The starting design is a 124-residue nanobody that sits against a bacterial dodecin domain-containing protein, with its CDR3 loop along a target strand and its CDR2 loop against a helix. All structures and outcomes here are computed rather than measured, with each effect derived by comparing predicted interfaces.

The target sequence is MAVAKTLEIISSSTESIEAAVREGIAKAGETIHDIQEAWVQSTKALVNDNKVVEWRVTLKITFIVK

The starting binder is EVQLVESGGGLVQPGGSLRLSCAASGFDFDLSAVSWVRQAPGKGLEWIGRIDLLGRTDYNPSLKSLVTISRDNSKNTLYLQMNSLRAEDTATYYCAKDRAALGPPGPEPEFDYWGQGTTVTVSS

Structure prediction before any mutation:
């Protein structure tokens, strides 16, 4: 029987929300195995000079620990 | 239960060096980002820096040249090396577990747990 754990990650991208999510999961995967899902808890647009300059996402990832 | 216990504080002369330790228990230290924060007497909290679960460090720019943060996951221990200490570095030094295990560079995220602190006094 495997145990599921969660942890929080904040990731960003200048390109898109999708890129921020994909890159965040990929980076976490360098250390964490068996990532099952990510809850996109929040999405923020960082703004400078009335222009969006960065997408920032907070992810709660769920992974299996044996 | 979660515990963060700092040690290594004390009296040091200006120009000296000091290494602080933070012993962690009760959480997955390997899968966490952890920070050092200090508070000088009568002042607010000042974030020193963080080391994330990938081993990457991020420092307060005003302190970057004076400090080095490292971790030893086999000992569940976080370290702060301070060099060329000045009277203004007199403070209580805390370790804290960052809420997010990974994140962009930047100051003072939310912290889940705090240590009790260790006092460093820099004086002749």
């Amino acid at each position: 029987m495997a145990v599921a754990k969660t942890l929080e990650i904040i990731s960003s991208s200048t390109e898109s929300i999708e890129a921020a999510v994909r890159e965040g999961i990929a980076k976490a995967g360098e250390t964490i195995h068996d990532i099952q899902e990510a809850w996109v808890q929040s999405t923020k647009a960082l703004v400078n000079d009335n222009k969006v300059v960065e997408w920032r996402v907070t992810l709660k990832i769920t992974f299996i620990v044996k | 239960e979660v515990q963060l216990v700092e040690s290594g504080g004390g009296l040091v002369q200006p120009g000296g060096s000091l290494r602080l330790s933070c012993a962690a228990s009760g959480f997955d230290f390997d899968l966490s980002a952890v920070s050092w924060v200090r508070q000088a007497p009568g002042k607010g909290l000042e974030w020193i820096g963080r080391i994330d679960l990938l081993g990457r460090t991020d420092y307060n720019p005003s302190l970057k040249s004076l400090v080095t943060i490292s971790r030893d996951n086999s000992k569940n221990t976080l370290y702060l090396q301070m060099n060329s200490l000045r009277a203004e570095d007199t403070a209580t030094y805390y370790c804290a577990k960052d809420r997010a295990a990974l994140g962009p560079p930047g100051p003072e995220p939310e912290f889940d747990y705090w240590g009790q602190g260790t006092t460093v006094t820099v004086s002749s």

Numbering runs sequentially along each chain, without an antibody scheme. In CDR3, binder Ala101 and Leu102 form backbone-to-backbone hydrogen bonds with target Glu8 and Ile10. In CDR2, binder Leu53 rests on target Thr31 and Ile32, and binder Leu54 and Arg56 lie against target Lys27. In CDR1, binder Asp28 forms a salt bridge with target Lys5. Each step mutates the best binder so far, called the parent.

Imagine a binder that differs from the parent only by D28S+R99K+A101K. How would its affinity compare? It is predicted to be lower. The variant has no reliable placement on the target. Serine removes the charge that pairs with target Lys5, and lysine at binder position 101 may crowd the strand pairing, but the three mutations cannot be judged separately.

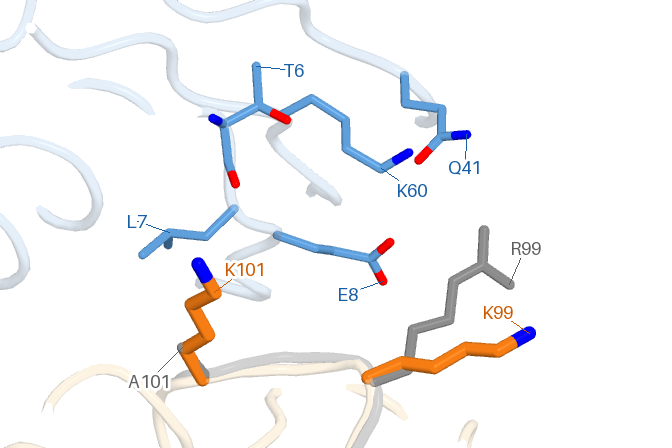
A101K and R99K are laid onto the parent's pose, with old side chains gray, new ones orange, and target residues including Leu7, Glu8 and Lys60 blue. Only one of the repeated predictions is pictured each time, with dashes for its possible hydrogen bonds; the text counts only contacts that most of the models share.

If the binder carried A100L+L102F, would its binding get stronger? No, it is expected to weaken. In the parent, binder Ala100 touches target Glu8 and Ile10, while binder Leu102 fits among target Ile9, Lys27 and Ala28. The variant finds no convincing arrangement. A rigid ring may fit poorly between strand and helix, though either mutation could be responsible.

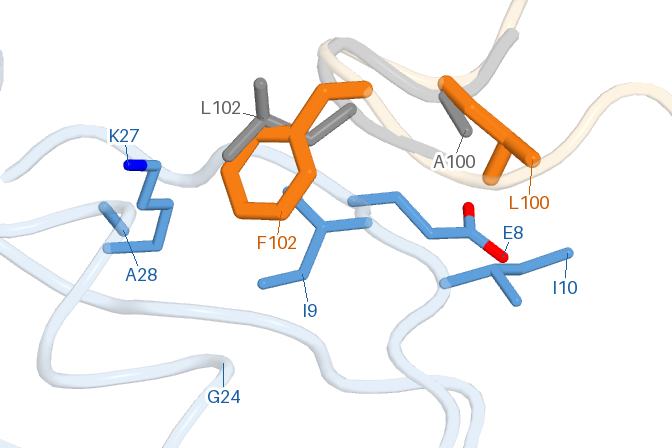
L102F and A100L appear with target Glu8, Ile9, Ile10, Lys27 and Ala28.

Were the binder to carry A100V, how would it fare? It is predicted to be on par with the parent, which stays. Valine keeps alanine's contacts with target Glu8 and Ile10 and also reaches Ile9. There seems to be room for a larger side chain, although this extra contact brings no clear gain.

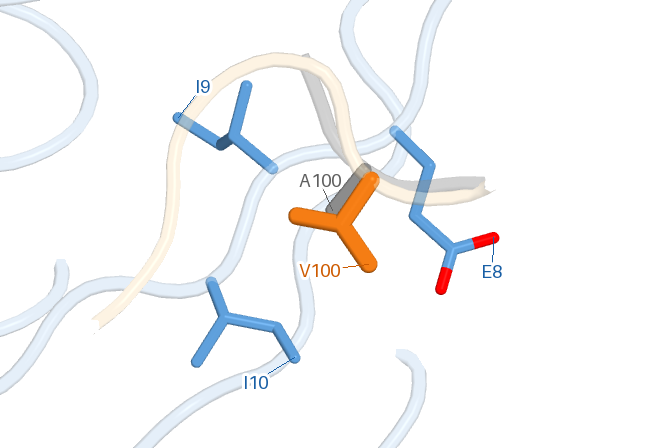
A100V is shown beside target Glu8, Ile9 and Ile10.

The L31M+R99S+P104F variant and the parent bind about equally: true or false? False, the variant is predicted to bind worse. In the parent, binder Leu31 touches target Phe63, binder Arg99 lies against target Glu8, and binder Pro104 meets target Ile10 and Arg56. With all three replaced, the complex is too uncertain to show which change matters.

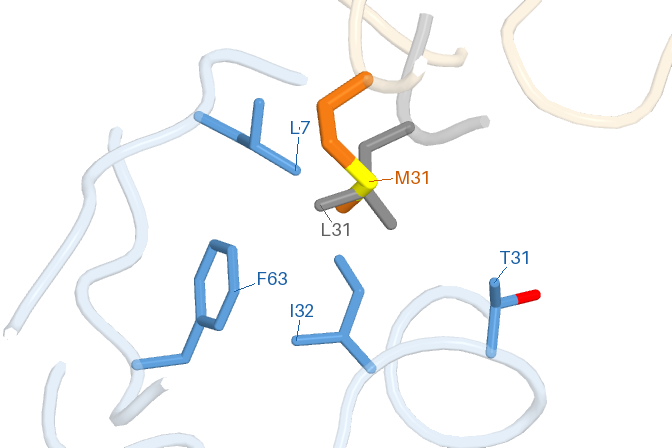
L31M is drawn with target Leu7, Thr31, Ile32 and Phe63.

Is it true that R99H+G103R would boost affinity? No, predicted affinity stays level, and the parent is kept. Histidine hydrogen-bonds to target Glu8 in place of arginine's packing, and binder Arg103 lies against target Ile10, which glycine only grazes. The changes may be individually neutral or may offset each other.

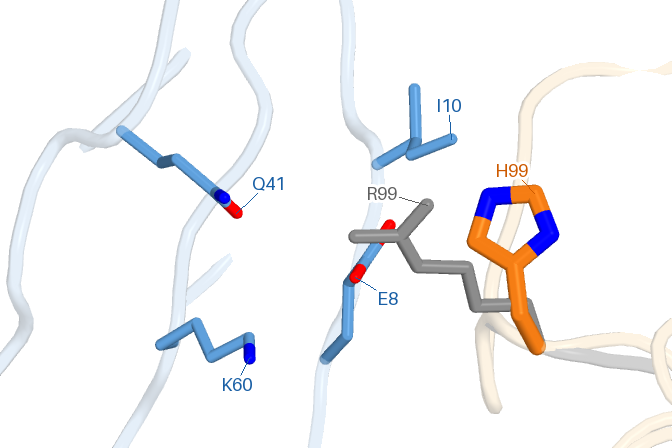
R99H appears with target Glu8, Ile10, Gln41 and Lys60.

Picture the parent with only P104Y changed. How would its affinity compare? It is modelled as roughly unchanged, so proline stays. Proline touches target Ile10 and Arg56, whereas tyrosine keeps only the Arg56 contact. This suggests that neither proline's rigid backbone nor its contact with Ile10 is essential here.

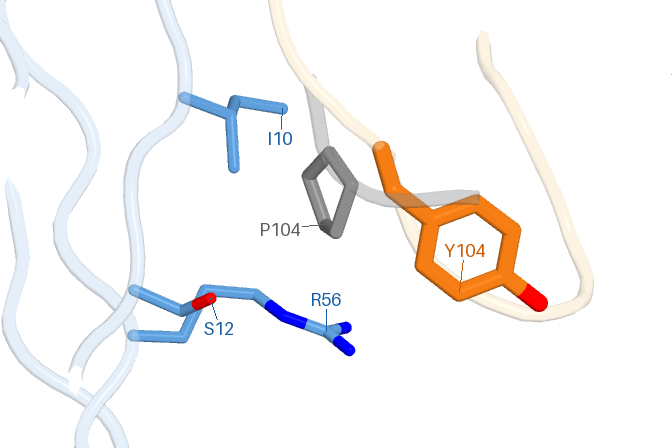
P104Y is shown near target Ile10, Ser12 and Arg56.

Would binding get stronger if the binder carried L54Y+A100Y? No, it is predicted to weaken instead. Large rings replace both the leucine against target Lys27 and the alanine against target Glu8 and Ile10, and no dependable binding geometry emerges. Crowding is plausible, but this step cannot assign it to either site.

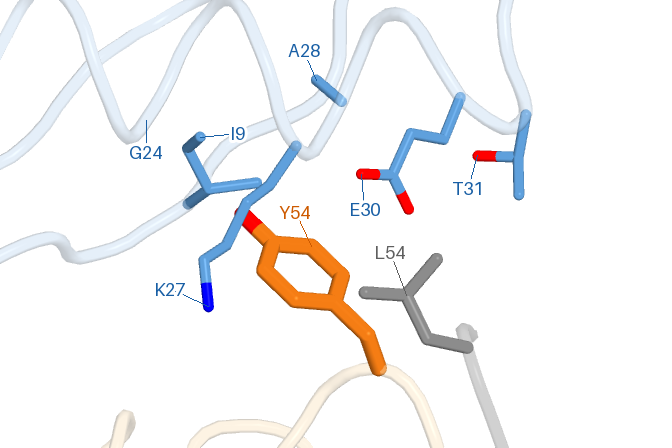
L54Y is drawn with target residues including Lys27, Ala28, Glu30 and Thr31.

Were the binder to carry L54D, how would it fare relative to the parent? It is expected to do about as well, and the mutation is not adopted. Aspartate replaces leucine's packing on target Lys27 with a salt bridge. Meanwhile binder Leu53, Leu102 and Pro104 lose touch with target Ile32, Lys27 and Ile10, respectively. Those losses may cancel the benefit of pairing the charges.

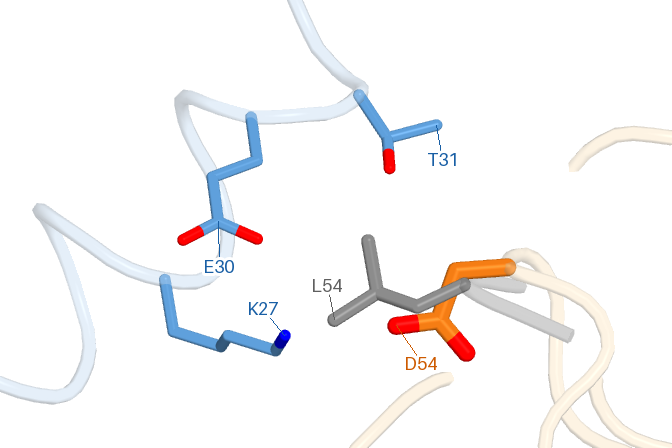
L54D appears beside target Lys27, Glu30 and Thr31.

The R99K+A100N+G103Y variant binds about as well as the parent: true or false? False, its computed binding is worse. The original residues lie along target Glu8 and Ile10, and their replacements cannot be placed with confidence. Losing glycine's flexibility or putting polar asparagine beside a hydrophobic isoleucine could disturb the loop, but neither idea is tested alone.

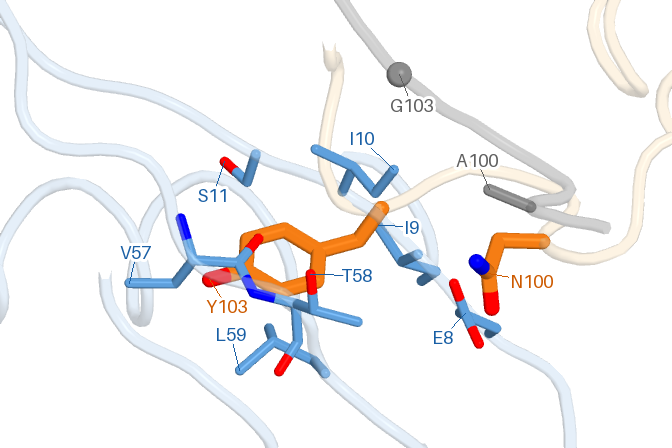
G103Y and A100N are laid onto the parent's pose near target Glu8, Ile9, Ile10, Ser11 and Thr58.

True or false: would A101W raise the binder's affinity? False, predicted affinity goes down. Alanine pairs with target Glu8 through its backbone, and with tryptophan the binder has no well-defined position. Since the mutation acts alone, a reasonable inference is that such a bulky side chain obstructs the close approach that strand pairing needs.

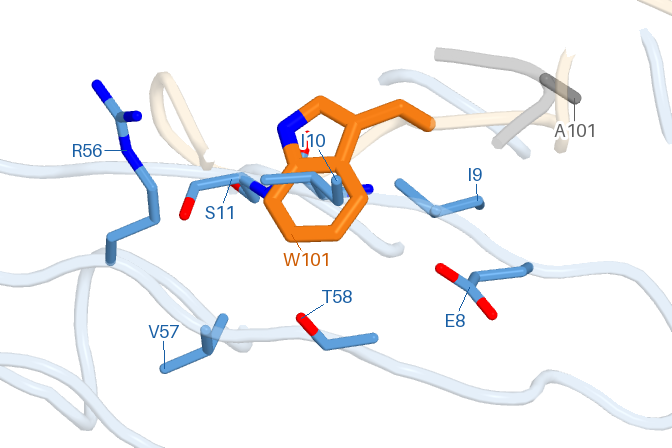
A101W is overlaid on the parent's pose with target residues including Glu8, Ile10, Arg56 and Thr58.

Imagine a version that differs from the parent only by L54N. How would its affinity compare? It is predicted to be far higher, and this variant becomes the parent. Where leucine simply leans on target Lys27, asparagine hydrogen-bonds to that residue's backbone and to target Glu30 and Thr31, and also packs against Glu30. Binder Ala100 and Ala101 gain contacts with target Ile9 and Leu7, respectively. Asparagine's neutral amide can both donate and accept hydrogen bonds. The similarly sized aspartate cannot donate them and would bring negative charge near target Glu30, which may explain why it gives no such gain.

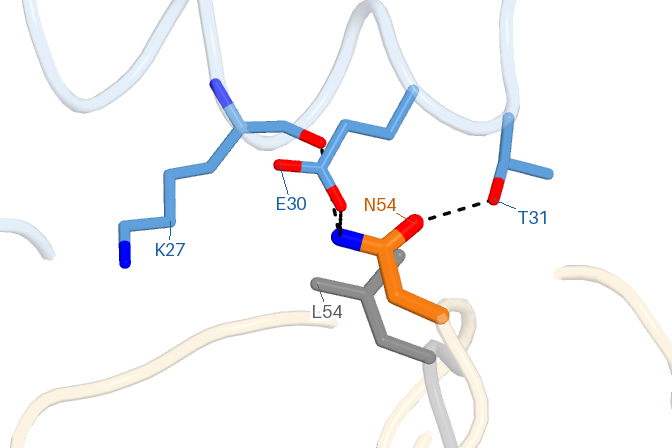
L54N is shown with target Lys27, Glu30 and Thr31.

If this parent carried A100Y+P107Q, would its binding get stronger? Yes, it is predicted to strengthen, and both mutations are carried forward. Tyrosine keeps alanine's contacts with target Glu8, Ile9 and Ile10 and extends to Thr58. Glutamine, replacing a proline with no steady contact, touches target Ile10 and hydrogen-bonds to target Arg56. Either could supply the gain. Tyrosine evidently fits at position 100, hinting that L54Y is the trouble in the earlier pair, although the parents differ.

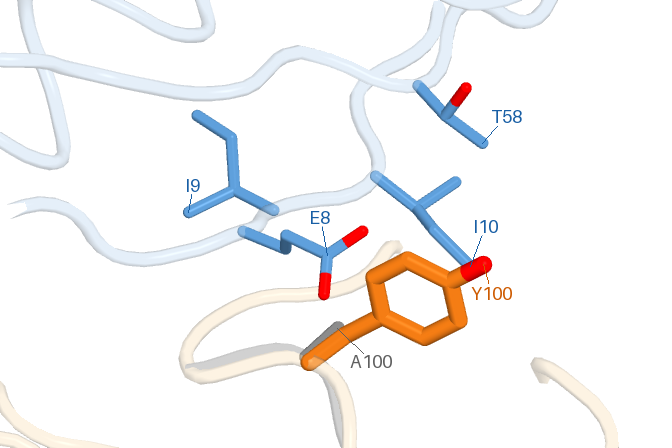
A100Y is drawn with target Glu8, Ile9, Ile10 and Thr58.

Were the binder to carry L53G, how would it fare? It is predicted to do far worse than the parent. Leucine covers target Thr31 and Ile32 at the end of the helix, and without it the binder no longer settles into a credible pose. Glycine removes that hydrophobic packing and may loosen CDR2, suggesting that binder Leu53 is an anchor.

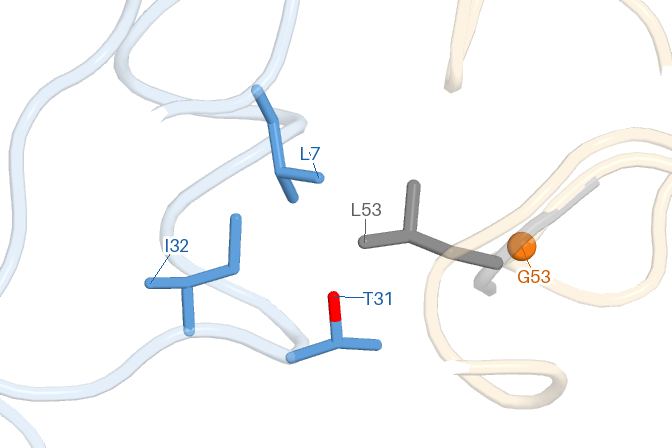
L53G appears with target Leu7, Thr31 and Ile32.

The L53R+N54T+R56S variant and the parent bind about equally: true or false? False, modelled binding is far worse. The mutations put a charge in place of binder Leu53, remove the amide of binder Asn54, and eliminate a salt bridge that binder Arg56 now makes with target Glu30. The resulting placement is unreliable, and any of these changes could contribute.

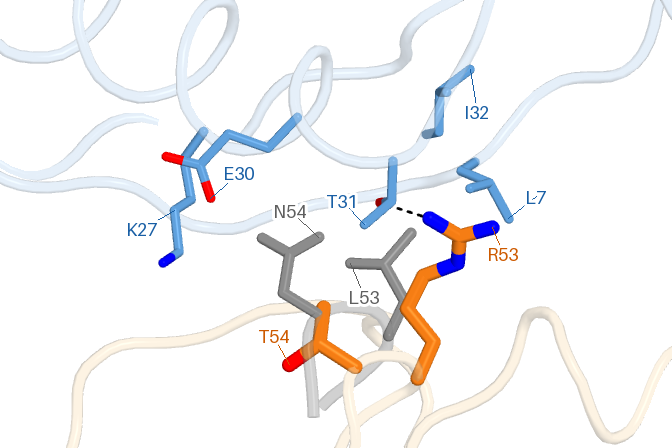
L53R and N54T are shown with target Leu7, Lys27, Glu30, Thr31 and Ile32.

Is it true that Y100T would boost affinity? No, it is expected to fall, so tyrosine stays. Threonine still touches target Glu8, Ile9 and Ile10 but falls short of Thr58. Valine earlier covers the same stretch without improving on alanine, so tyrosine's advantage plausibly comes from reaching across to another strand.

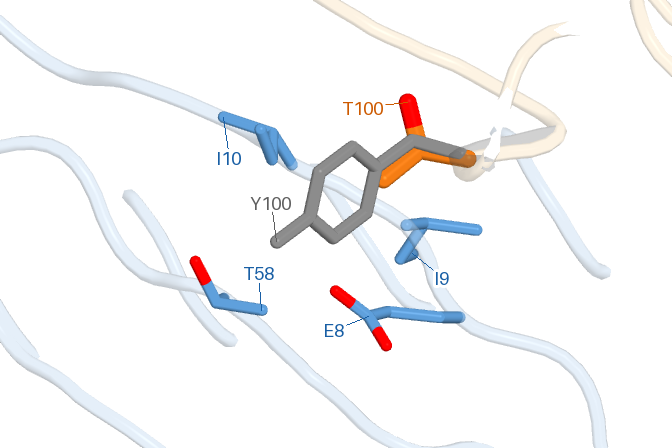
Y100T appears beside target Glu8, Ile9, Ile10 and Thr58.

Consider a binder that differs from the parent only by D28E+F29V+Q107Y. How would its affinity compare? It is predicted to be higher, and all three mutations are kept. Glutamate preserves the salt bridge with target Lys5, and binder position 29 makes no steady contact before or after. Tyrosine stays against target Ile10 but gives up glutamine's hydrogen bond to target Arg56, which now bonds to the backbone of binder Pro105. Binder Leu53 adds contacts with target Leu7 and Ala28, while binder Asn54 and Ala101 stop packing against target Glu30 and Leu7, respectively. The gain may reflect a resettling of the interface and cannot be credited to one mutation.

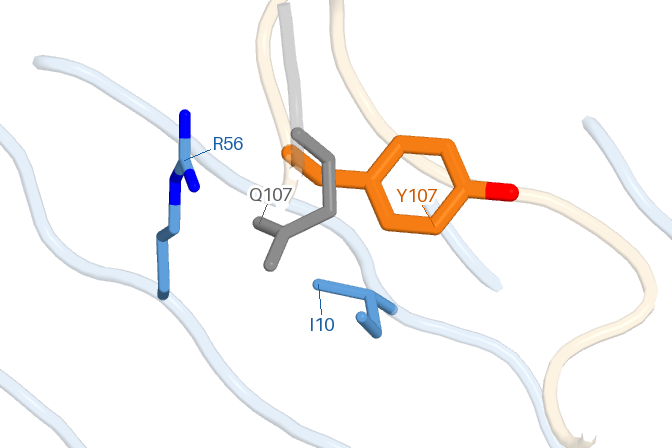
Q107Y is drawn with target Ile10 and Arg56.

The best design overall carries D28E+F29V+L54N+A100Y+P107Y and is predicted to bind far better than the start, with a confidently modelled interface.

Its sequence is EVQLVESGGGLVQPGGSLRLSCAASGFEVDLSAVSWVRQAPGKGLEWIGRIDLNGRTDYNPSLKSLVTISRDNSKNTLYLQMNSLRAEDTATYYCAKDRYALGPPGYEPEFDYWGQGTTVTVSS

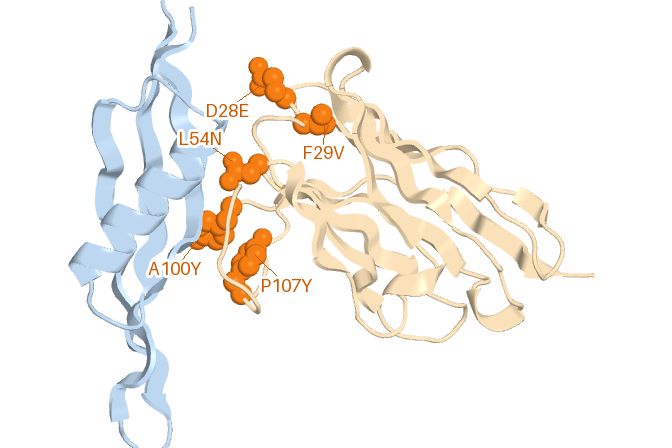
The whole final complex shows the target in pale blue, the binder in pale orange, and side chains that differ from the start as orange spheres.

The predictions favor a binder that grips both the target's helix and its strands. At the helix, they favor hydrophobic leucine at binder position 53, covering target Leu7, Ala28, Thr31 and Ile32, beside a small neutral amide at position 54 that hydrogen-bonds to target Lys27, Glu30 and Thr31. Along the strands, they favor backbone pairing through binder Ala101 and Leu102, with tyrosine at position 100 reaching target Thr58. An acidic residue at binder position 28 facing target Lys5, binder Arg99 paired with target Glu8, and binder Tyr107 on target Ile10 accompany the best result, though their separate contributions are untested.

The predictions argue most clearly against stripping the side chain from binder position 53, putting a bulky ring at 101, or shrinking 100 to threonine. They also suggest that a new contact or salt bridge need not help, particularly when packing is lost elsewhere.